Designing an antibody against a Leptospira restriction endonuclease

This site on a restriction endonuclease from Leptospira interrogans mixes positive and negative side chains with hydrophobic patches and exposed backbone. An antibody must complement them all without crowding like charges or burying unpaired polar groups. All structures and binding changes described here are model predictions, not observations.

Target sequence: MENFGFERLLKNLFIKLGSRETKIVPRSKDKGSDLIVEFYIFDIVPVQISVQAKHWNESNPVKREEIEQLKTGIESDGTNYGLFITSGIYTQEAMDYVEQLYTEGIIIHLIDGLQLSSLLFKESVFDLT

Starting antibody Fv: VH: EVQLVQSGAEVKKPGESLKISCKGSGYTFTNYYIHWVRQAPGQRLEWMGSINTNKGVTAYNQKFKDRFVFSLDTSVSTAYLQISSLKAEDTAVYYCARGRLTTMEYWGQGTTVTVSS VL: DIQMTQSPSSVSASVGDRVTITCSASQGIDDDLNWYQQKPGKAPKLLIYHADRLASGVPSRFSGSGSGTDFTLTISSLQPEDFATYYCQYDAYPTSTFGGGTKLEIK

In silico complex, binder last:
Amino acid sequence: MENFGFERLLKNLFIKLGSRETKIVPRSKDKGSDLIVEFYIFDIVPVQISVQAKHWNESNPVKREEIEQLKTGIESDGTNYGLFITSGIYTQEAMDYVEQLYTEGIIIHLIDGLQLSSLLFKESVFDLT
Amino acid sequence: EVQLVQSGAEVKKPGESLKISCKGSGYTFTNYYIHWVRQAPGQRLEWMGSINTNKGVTAYNQKFKDRFVFSLDTSVSTAYLQISSLKAEDTAVYYCARGRLTTMEYWGQGTTVTVSS
Amino acid sequence: DIQMTQSPSSVSASVGDRVTITCSASQGIDDDLNWYQQKPGKAPKLLIYHADRLASGVPSRFSGSGSGTDFTLTISSLQPEDFATYYCQYDAYPTSTFGGGTKLEIK
């Protein structure tokens, strides 16, 4: 699946998860985010999330450098949080960097391919029989 | 009730500056973007840019990166558009609008700016 | 940059007519398309968002359709109060682009 098709799949997933707005960022305007998503806590408090997405398998793990791109996206977007999603896995260095960023007040959550598959199946975004 | 109330009409001379205010009420001001849209007499709507009211991050249409500055005073739920070194071609109605990201559901009444010698 | 082309630039129709206005994007924009109505001397009013979603308080005679590059706004039975200029908007992030507008006049 090409990365654009993956971003559309994620847009549909976020809508099913209850997002009030989900925008795919055009490549020409990309400053480190692939999508911008807005959810409402208690239907009152908006939370804006900068999202980076990689349709990669386990032989191409997400590295620290990709996390740094999302950090730049958060800063450029002015959002509350970052969310990194891969269909594969993360290196230990990437996970350690996320923890370091947390201590600096920059919050990024990671979703790997197993978690993503579980979400897609649960929400019927990708019908698996 | 959500309302955006803009400051009154301005008549200015070339070279002067002005600052248009846009006060939001009936909602939590810092939860939504404020957009600025220009409409010259008889012309189309023209998106000027936006400001994220949570962190003050701005995005400008390239055409408006010079002389036009967006700012906020969140303590009074107000966004501002400052235009410096006014030119005759700045004559227009200037609107503010509230959007969740980019969908502009609520609009101010507009501020008519006339620049003439 | 994505260009938004509206057609027709103006249309004249009678009360009760079905009116269709189109908006074309120079490349695919998914469903990131809004429609606004503007009456003379007034601020624009959101009619349709996400290509086909009716905004709050908008009469059901208004509808939107399309995805990708070609979008339409339809008024199923034109009313006298529908005299206005209609704008499409590419509702992108971080930037936005309006179409050139379609002026609707009632015969």

Numbering is sequential along each chain. Antibody residues are marked heavy or light; all others belong to the target.

What does light Tyr93→Trp do in CDR-L3? The tyrosine lies against Lys23, Ile36 and Asp77, hydrogen bonding to the side chain and backbone of Asp77. The variant ranks higher and becomes the current lead. Tryptophan gives up the backbone bond but adds Val25, so its larger ring probably covers this partly hydrophobic patch better.

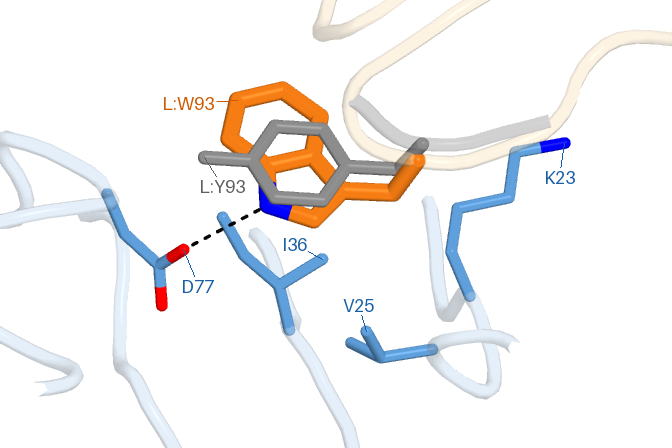
Light Tyr93→Trp near Lys23, Val25, Ile36 and Asp77, with the old side chain gray, the new orange and target residues blue. The close-ups each come from a single predicted structure, whose polar contacts are dashed; a bond that most other predictions lack is treated as absent in the text.

How does heavy Asn52→Ser fare in CDR-H2? The asparagine rests on Gly78 and bonds to its backbone. The calculation favors the mutation, which is kept. Serine retains only the packing, but heavy Lys55 now nestles against Thr79 and Asn80, and the heavy Asn31 backbone bonds to Gln48. A smaller residue may let the loops settle closer.

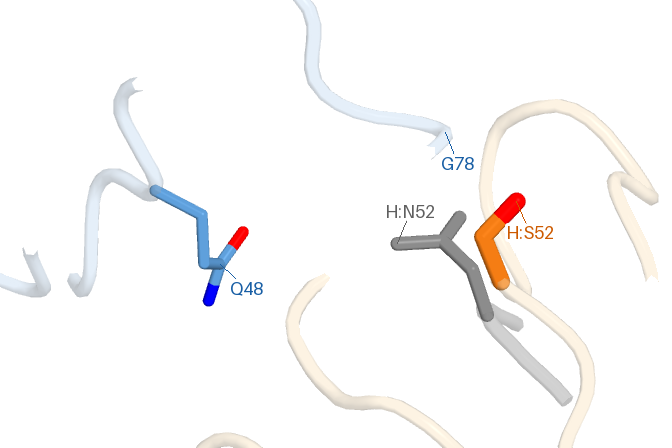
Heavy Asn52→Ser with Gln48 and Gly78.

What follows from heavy Lys55→Tyr, light Asp31→Gly and light Tyr90→Trp together? The lysine packs along Gly78, Thr79 and Asn80, bonding to the latter two; the aspartate pairs with Lys11; the tyrosine grazes Pro26. The variant ranks far lower, with no reliable pose. Lost polar contacts or added bulk could be responsible.

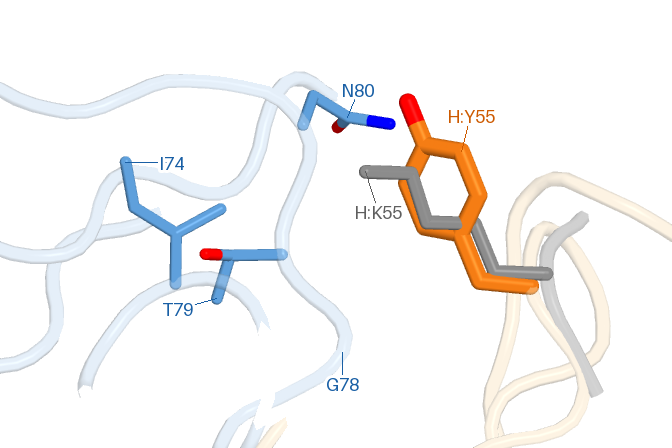
Heavy Lys55→Tyr with Ile74, Gly78, Thr79 and Asn80.

What if heavy Ser52→Asn and light Trp93→Tyr accompany heavy Thr58→Pro? The serine touches Gly78, the tryptophan meets Ile36 and Asp77, and the threonine has no lasting contact. A large loss is predicted. The restored residues still engage the target, but the salt bridge from heavy Arg100 to Glu21 disappears. Undoing two earlier gains plausibly contributes; proline's share is unknown.

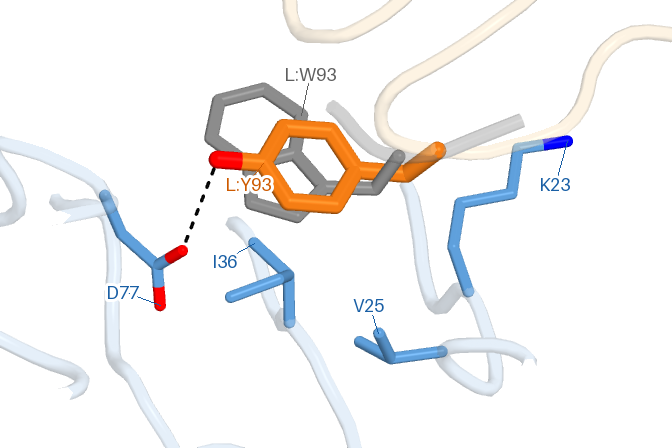
Light Trp93→Tyr with Lys23, Val25, Ile36 and Asp77.

How do heavy Arg100→Met, heavy Thr103→Ala and light Asp30→Gly compare? In CDR-H3, the arginine pairs with Glu21 and bonds to the Arg20 backbone, close to that residue's positive charge, while the threonine brushes Glu21. The CDR-L1 aspartate bridges Arg8 and Lys11. The calculation strongly disfavors the set and finds no dependable pose, perhaps because salt bridges are removed from both chains.

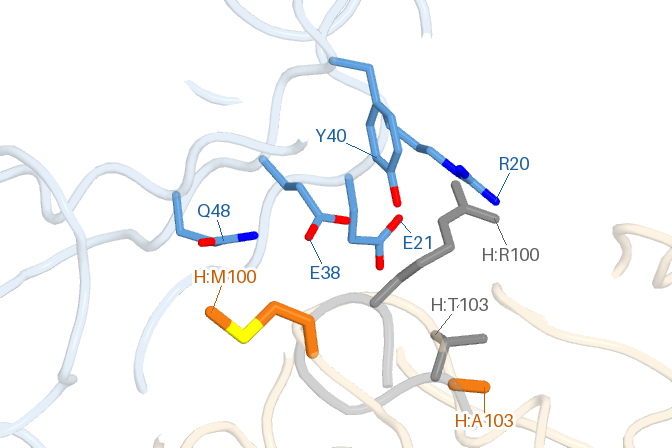
Heavy Arg100→Met and Thr103→Ala with Arg20, Glu21, Glu38, Tyr40 and Gln48.

What about heavy Val57→Glu with heavy Arg100→Trp? The valine sits on Gly78, and the arginine beside Arg20 and Glu21. This pair ranks far below the current lead, its placement uncertain. A new negative charge near Asp77 or a bulky ring in CDR-H3 might be hard to accommodate.

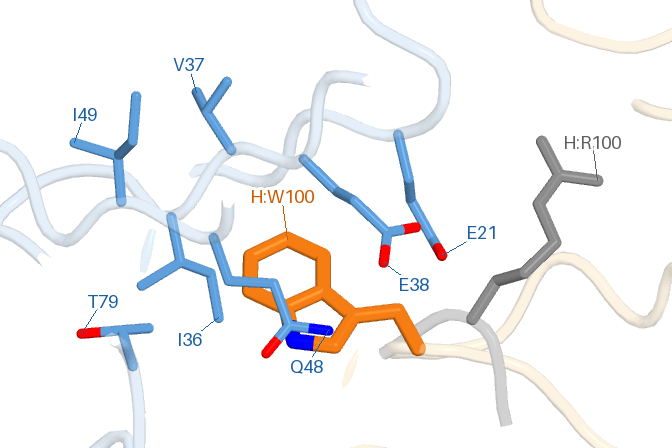
Heavy Arg100→Trp with Glu21, Ile36, Val37, Glu38, Gln48, Ile49 and Thr79.

Where do heavy Arg100→Asp, light Asp30→Tyr and light Thr95→Asp lead? The first two replace the partners of Glu21 and of Arg8 and Lys11; the threonine only skims Lys29. The result is a large predicted loss without a trustworthy pose. Removing light Asp30 is again a suspect, though no mutation is isolated.

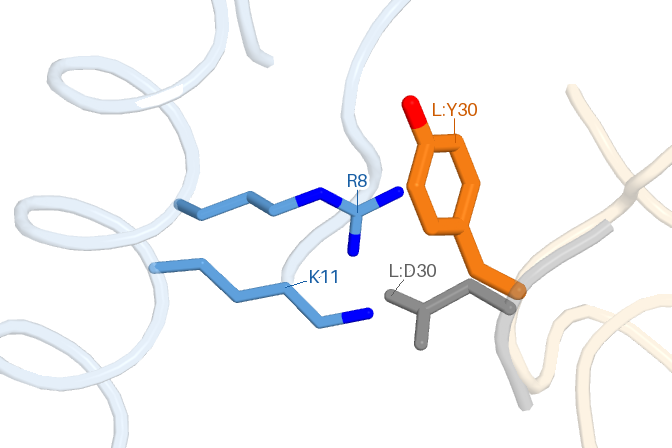
Light Asp30→Tyr with Arg8 and Lys11, laid onto the earlier design's pose.

Does heavy Asn31→Phe matter in CDR-H1? The asparagine leans on Pro46, and its backbone bonds to Gln48. The ranking is about level, so the current lead stands. Phenylalanine keeps those contacts and adds Val45, but the extra hydrophobic contact apparently counts for little.

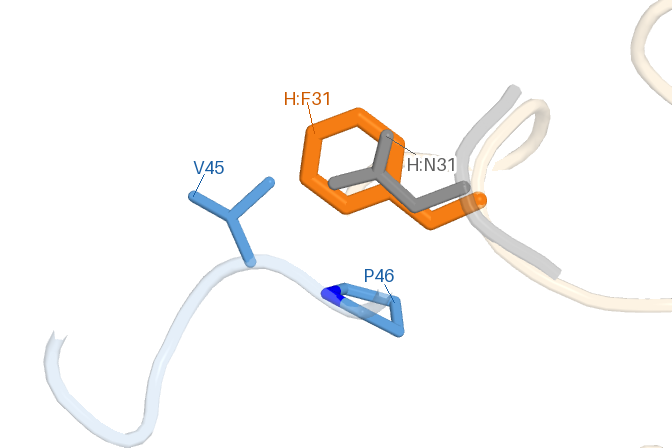
Heavy Asn31→Phe with Val45 and Pro46.

What does heavy Lys55→Asn do alone? The lysine stretches along Gly78, Thr79 and Asn80. The variant ranks lower and is set aside. Asparagine scarcely reaches Gly78, and although heavy Ser52 trades packing for a backbone bond there, nothing seems to replace the contacts with Thr79 and Asn80.

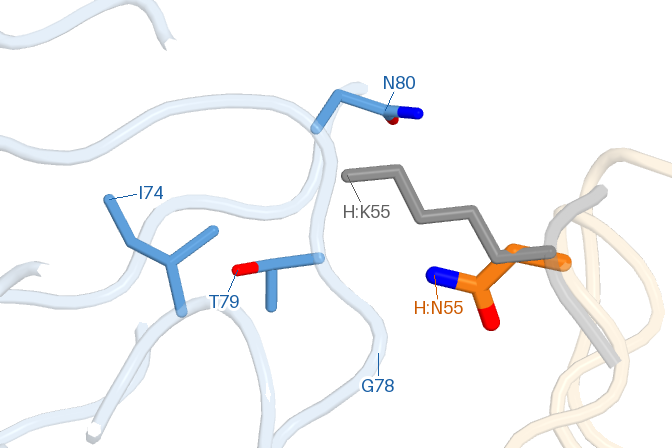
Heavy Lys55→Asn with Ile74, Gly78, Thr79 and Asn80.

How do heavy Val57→Ile, light Asp30→Gln and light Trp93→Tyr combine? The old residues contact, respectively, Gly78, Arg8 with Lys11, and Ile36 with Asp77. The variant is heavily disfavored by the calculation, and no pose is convincing. Neutral glutamine cannot form salt bridges, which may compound the loss of tryptophan.

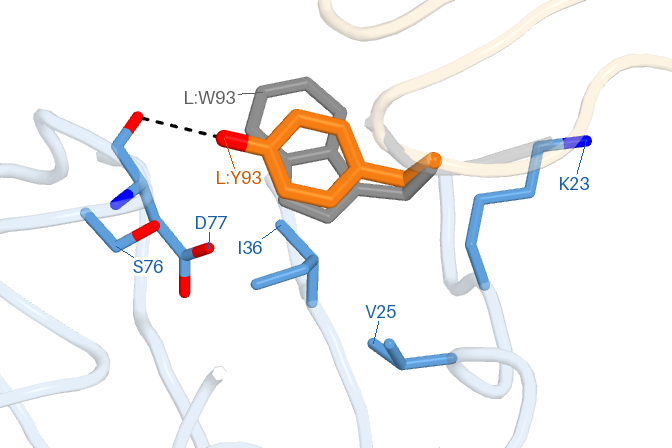
Light Trp93→Tyr with Lys23, Val25, Ile36, Ser76 and Asp77.

What comes of light Pro94→Lys with light Thr95→Ser? In CDR-L3, the proline rests against Lys29, which the threonine only just meets. A predicted gain makes this the current lead. Lysine pairs with Asp77 and bonds to Ser76, while serine remains marginal, so charge matching is the likelier explanation. The CDR-H3 backbone also gains bonds to Glu21, while heavy Lys55 loses its packing on Thr79 and Asn80.

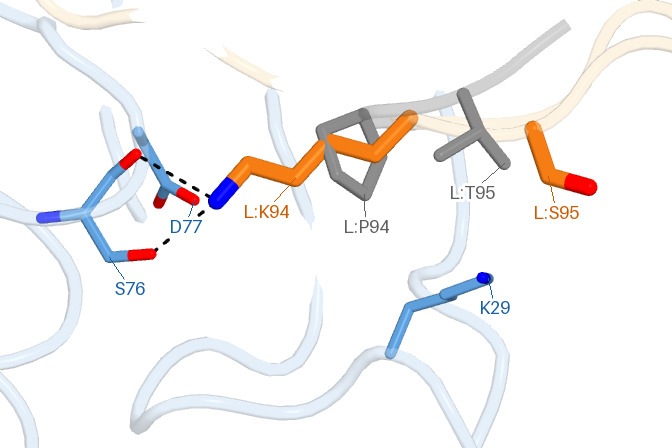
Light Pro94→Lys and Thr95→Ser with Lys29, Ser76 and Asp77.

What happens with heavy Asn54→Leu, Lys55→Asn and Arg100→Gly? The asparagine grazes Gly78 and Asn80, and the lysine contacts Gly78 and the Thr79 backbone. The arginine still adjoins Arg20 but no longer pairs with Glu21. The variant ranks higher and is carried forward.

Leucine covers Thr79 and Asn80, perhaps offsetting the shorter heavy Asn55, which now bonds to the Glu75 backbone. The glycine backbone bonds to Gln48, and heavy Glu105 pairs with Arg20. Relief of charge repulsion probably helps, but the credit cannot be divided.

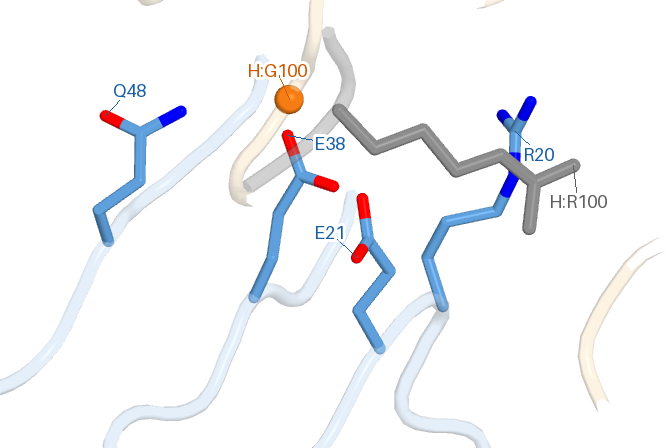
Heavy Arg100→Gly with Arg20, Glu21, Glu38 and Gln48.

What is the effect of heavy Glu105→Tyr with light Tyr49→Gly? The glutamate pairs with Arg20, which the framework tyrosine barely reaches. The predicted change is negligible, and neither mutation is kept. The new tyrosine bonds to Glu21, glycine makes no stable contact, and several neighboring hydrogen bonds vanish; gains and losses may cancel.

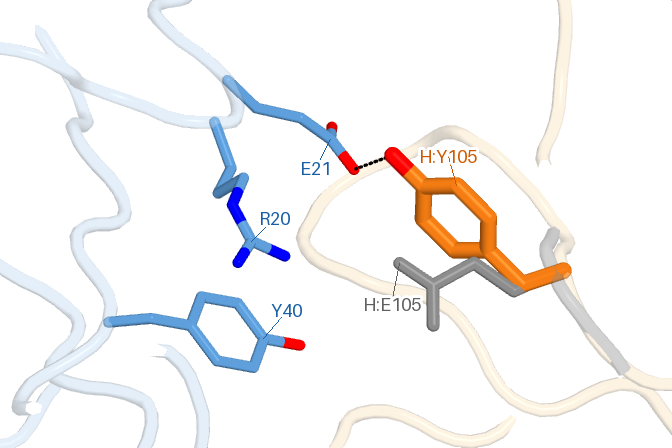
Heavy Glu105→Tyr with Arg20, Glu21 and Tyr40.

How do heavy Thr58→Pro, heavy Gly100→Glu and light Ala92→Gly perform? Only the glycine has a steady contact, through its backbone to Gln48. The calculation favors this variant, which becomes the current lead. Glutamate pairs with Arg20 and bonds to Tyr40, despite lying against negatively charged Glu38. It is the likeliest contributor, although the other two, still out of contact, could alter loop shape.

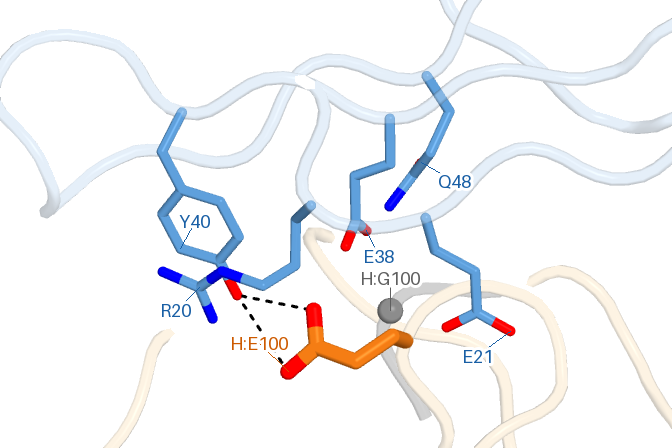
Heavy Gly100→Glu with Arg20, Glu21, Glu38, Tyr40 and Gln48.

This last variant is the best overall, ranking far above the start with a confidently predicted interface.

Final antibody Fv: VH: EVQLVQSGAEVKKPGESLKISCKGSGYTFTNYYIHWVRQAPGQRLEWMGSISTLNGVPAYNQKFKDRFVFSLDTSVSTAYLQISSLKAEDTAVYYCARGELTTMEYWGQGTTVTVSS VL: DIQMTQSPSSVSASVGDRVTITCSASQGIDDDLNWYQQKPGKAPKLLIYHADRLASGVPSRFSGSGSGTDFTLTISSLQPEDFATYYCQYDGWKSSTFGGGTKLEIK

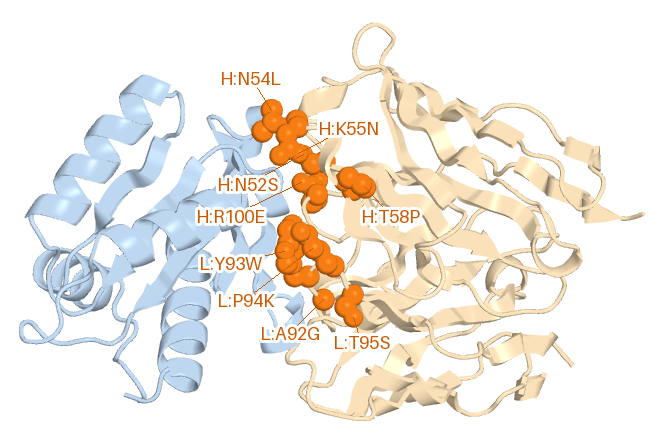
The final complex, with the target pale blue, the antibody pale orange and side chains that differ from the start as orange spheres.

The predictions favor acidic light-chain residues facing the target's positive charges: Asp30 and Asp31 toward Arg8 and Lys11, Asp32 and Asp91 toward Lys23. They favor tryptophan at light 93, over Val25 and Ile36, and lysine at light 94, beside Ser76 and Asp77.

In the heavy chain, they favor a small serine at 52 against Gly78 and, within combinations, leucine at 54 over Thr79 and Asn80 and glutamate at 100 facing Arg20. Heavy Leu101 supplies hydrophobic packing around Ile36, while heavy Thr102 and Thr103 bond to Glu21.

The calculations argue against shortening heavy Lys55 without other cover for Thr79 and Asn80, and against replacing light Asp30, though that was only tried alongside other mutations. Heavy 100 needs more than the appropriate charge to guarantee a predicted gain: aspartate, like methionine and tryptophan, appears there only in strongly disfavored combinations.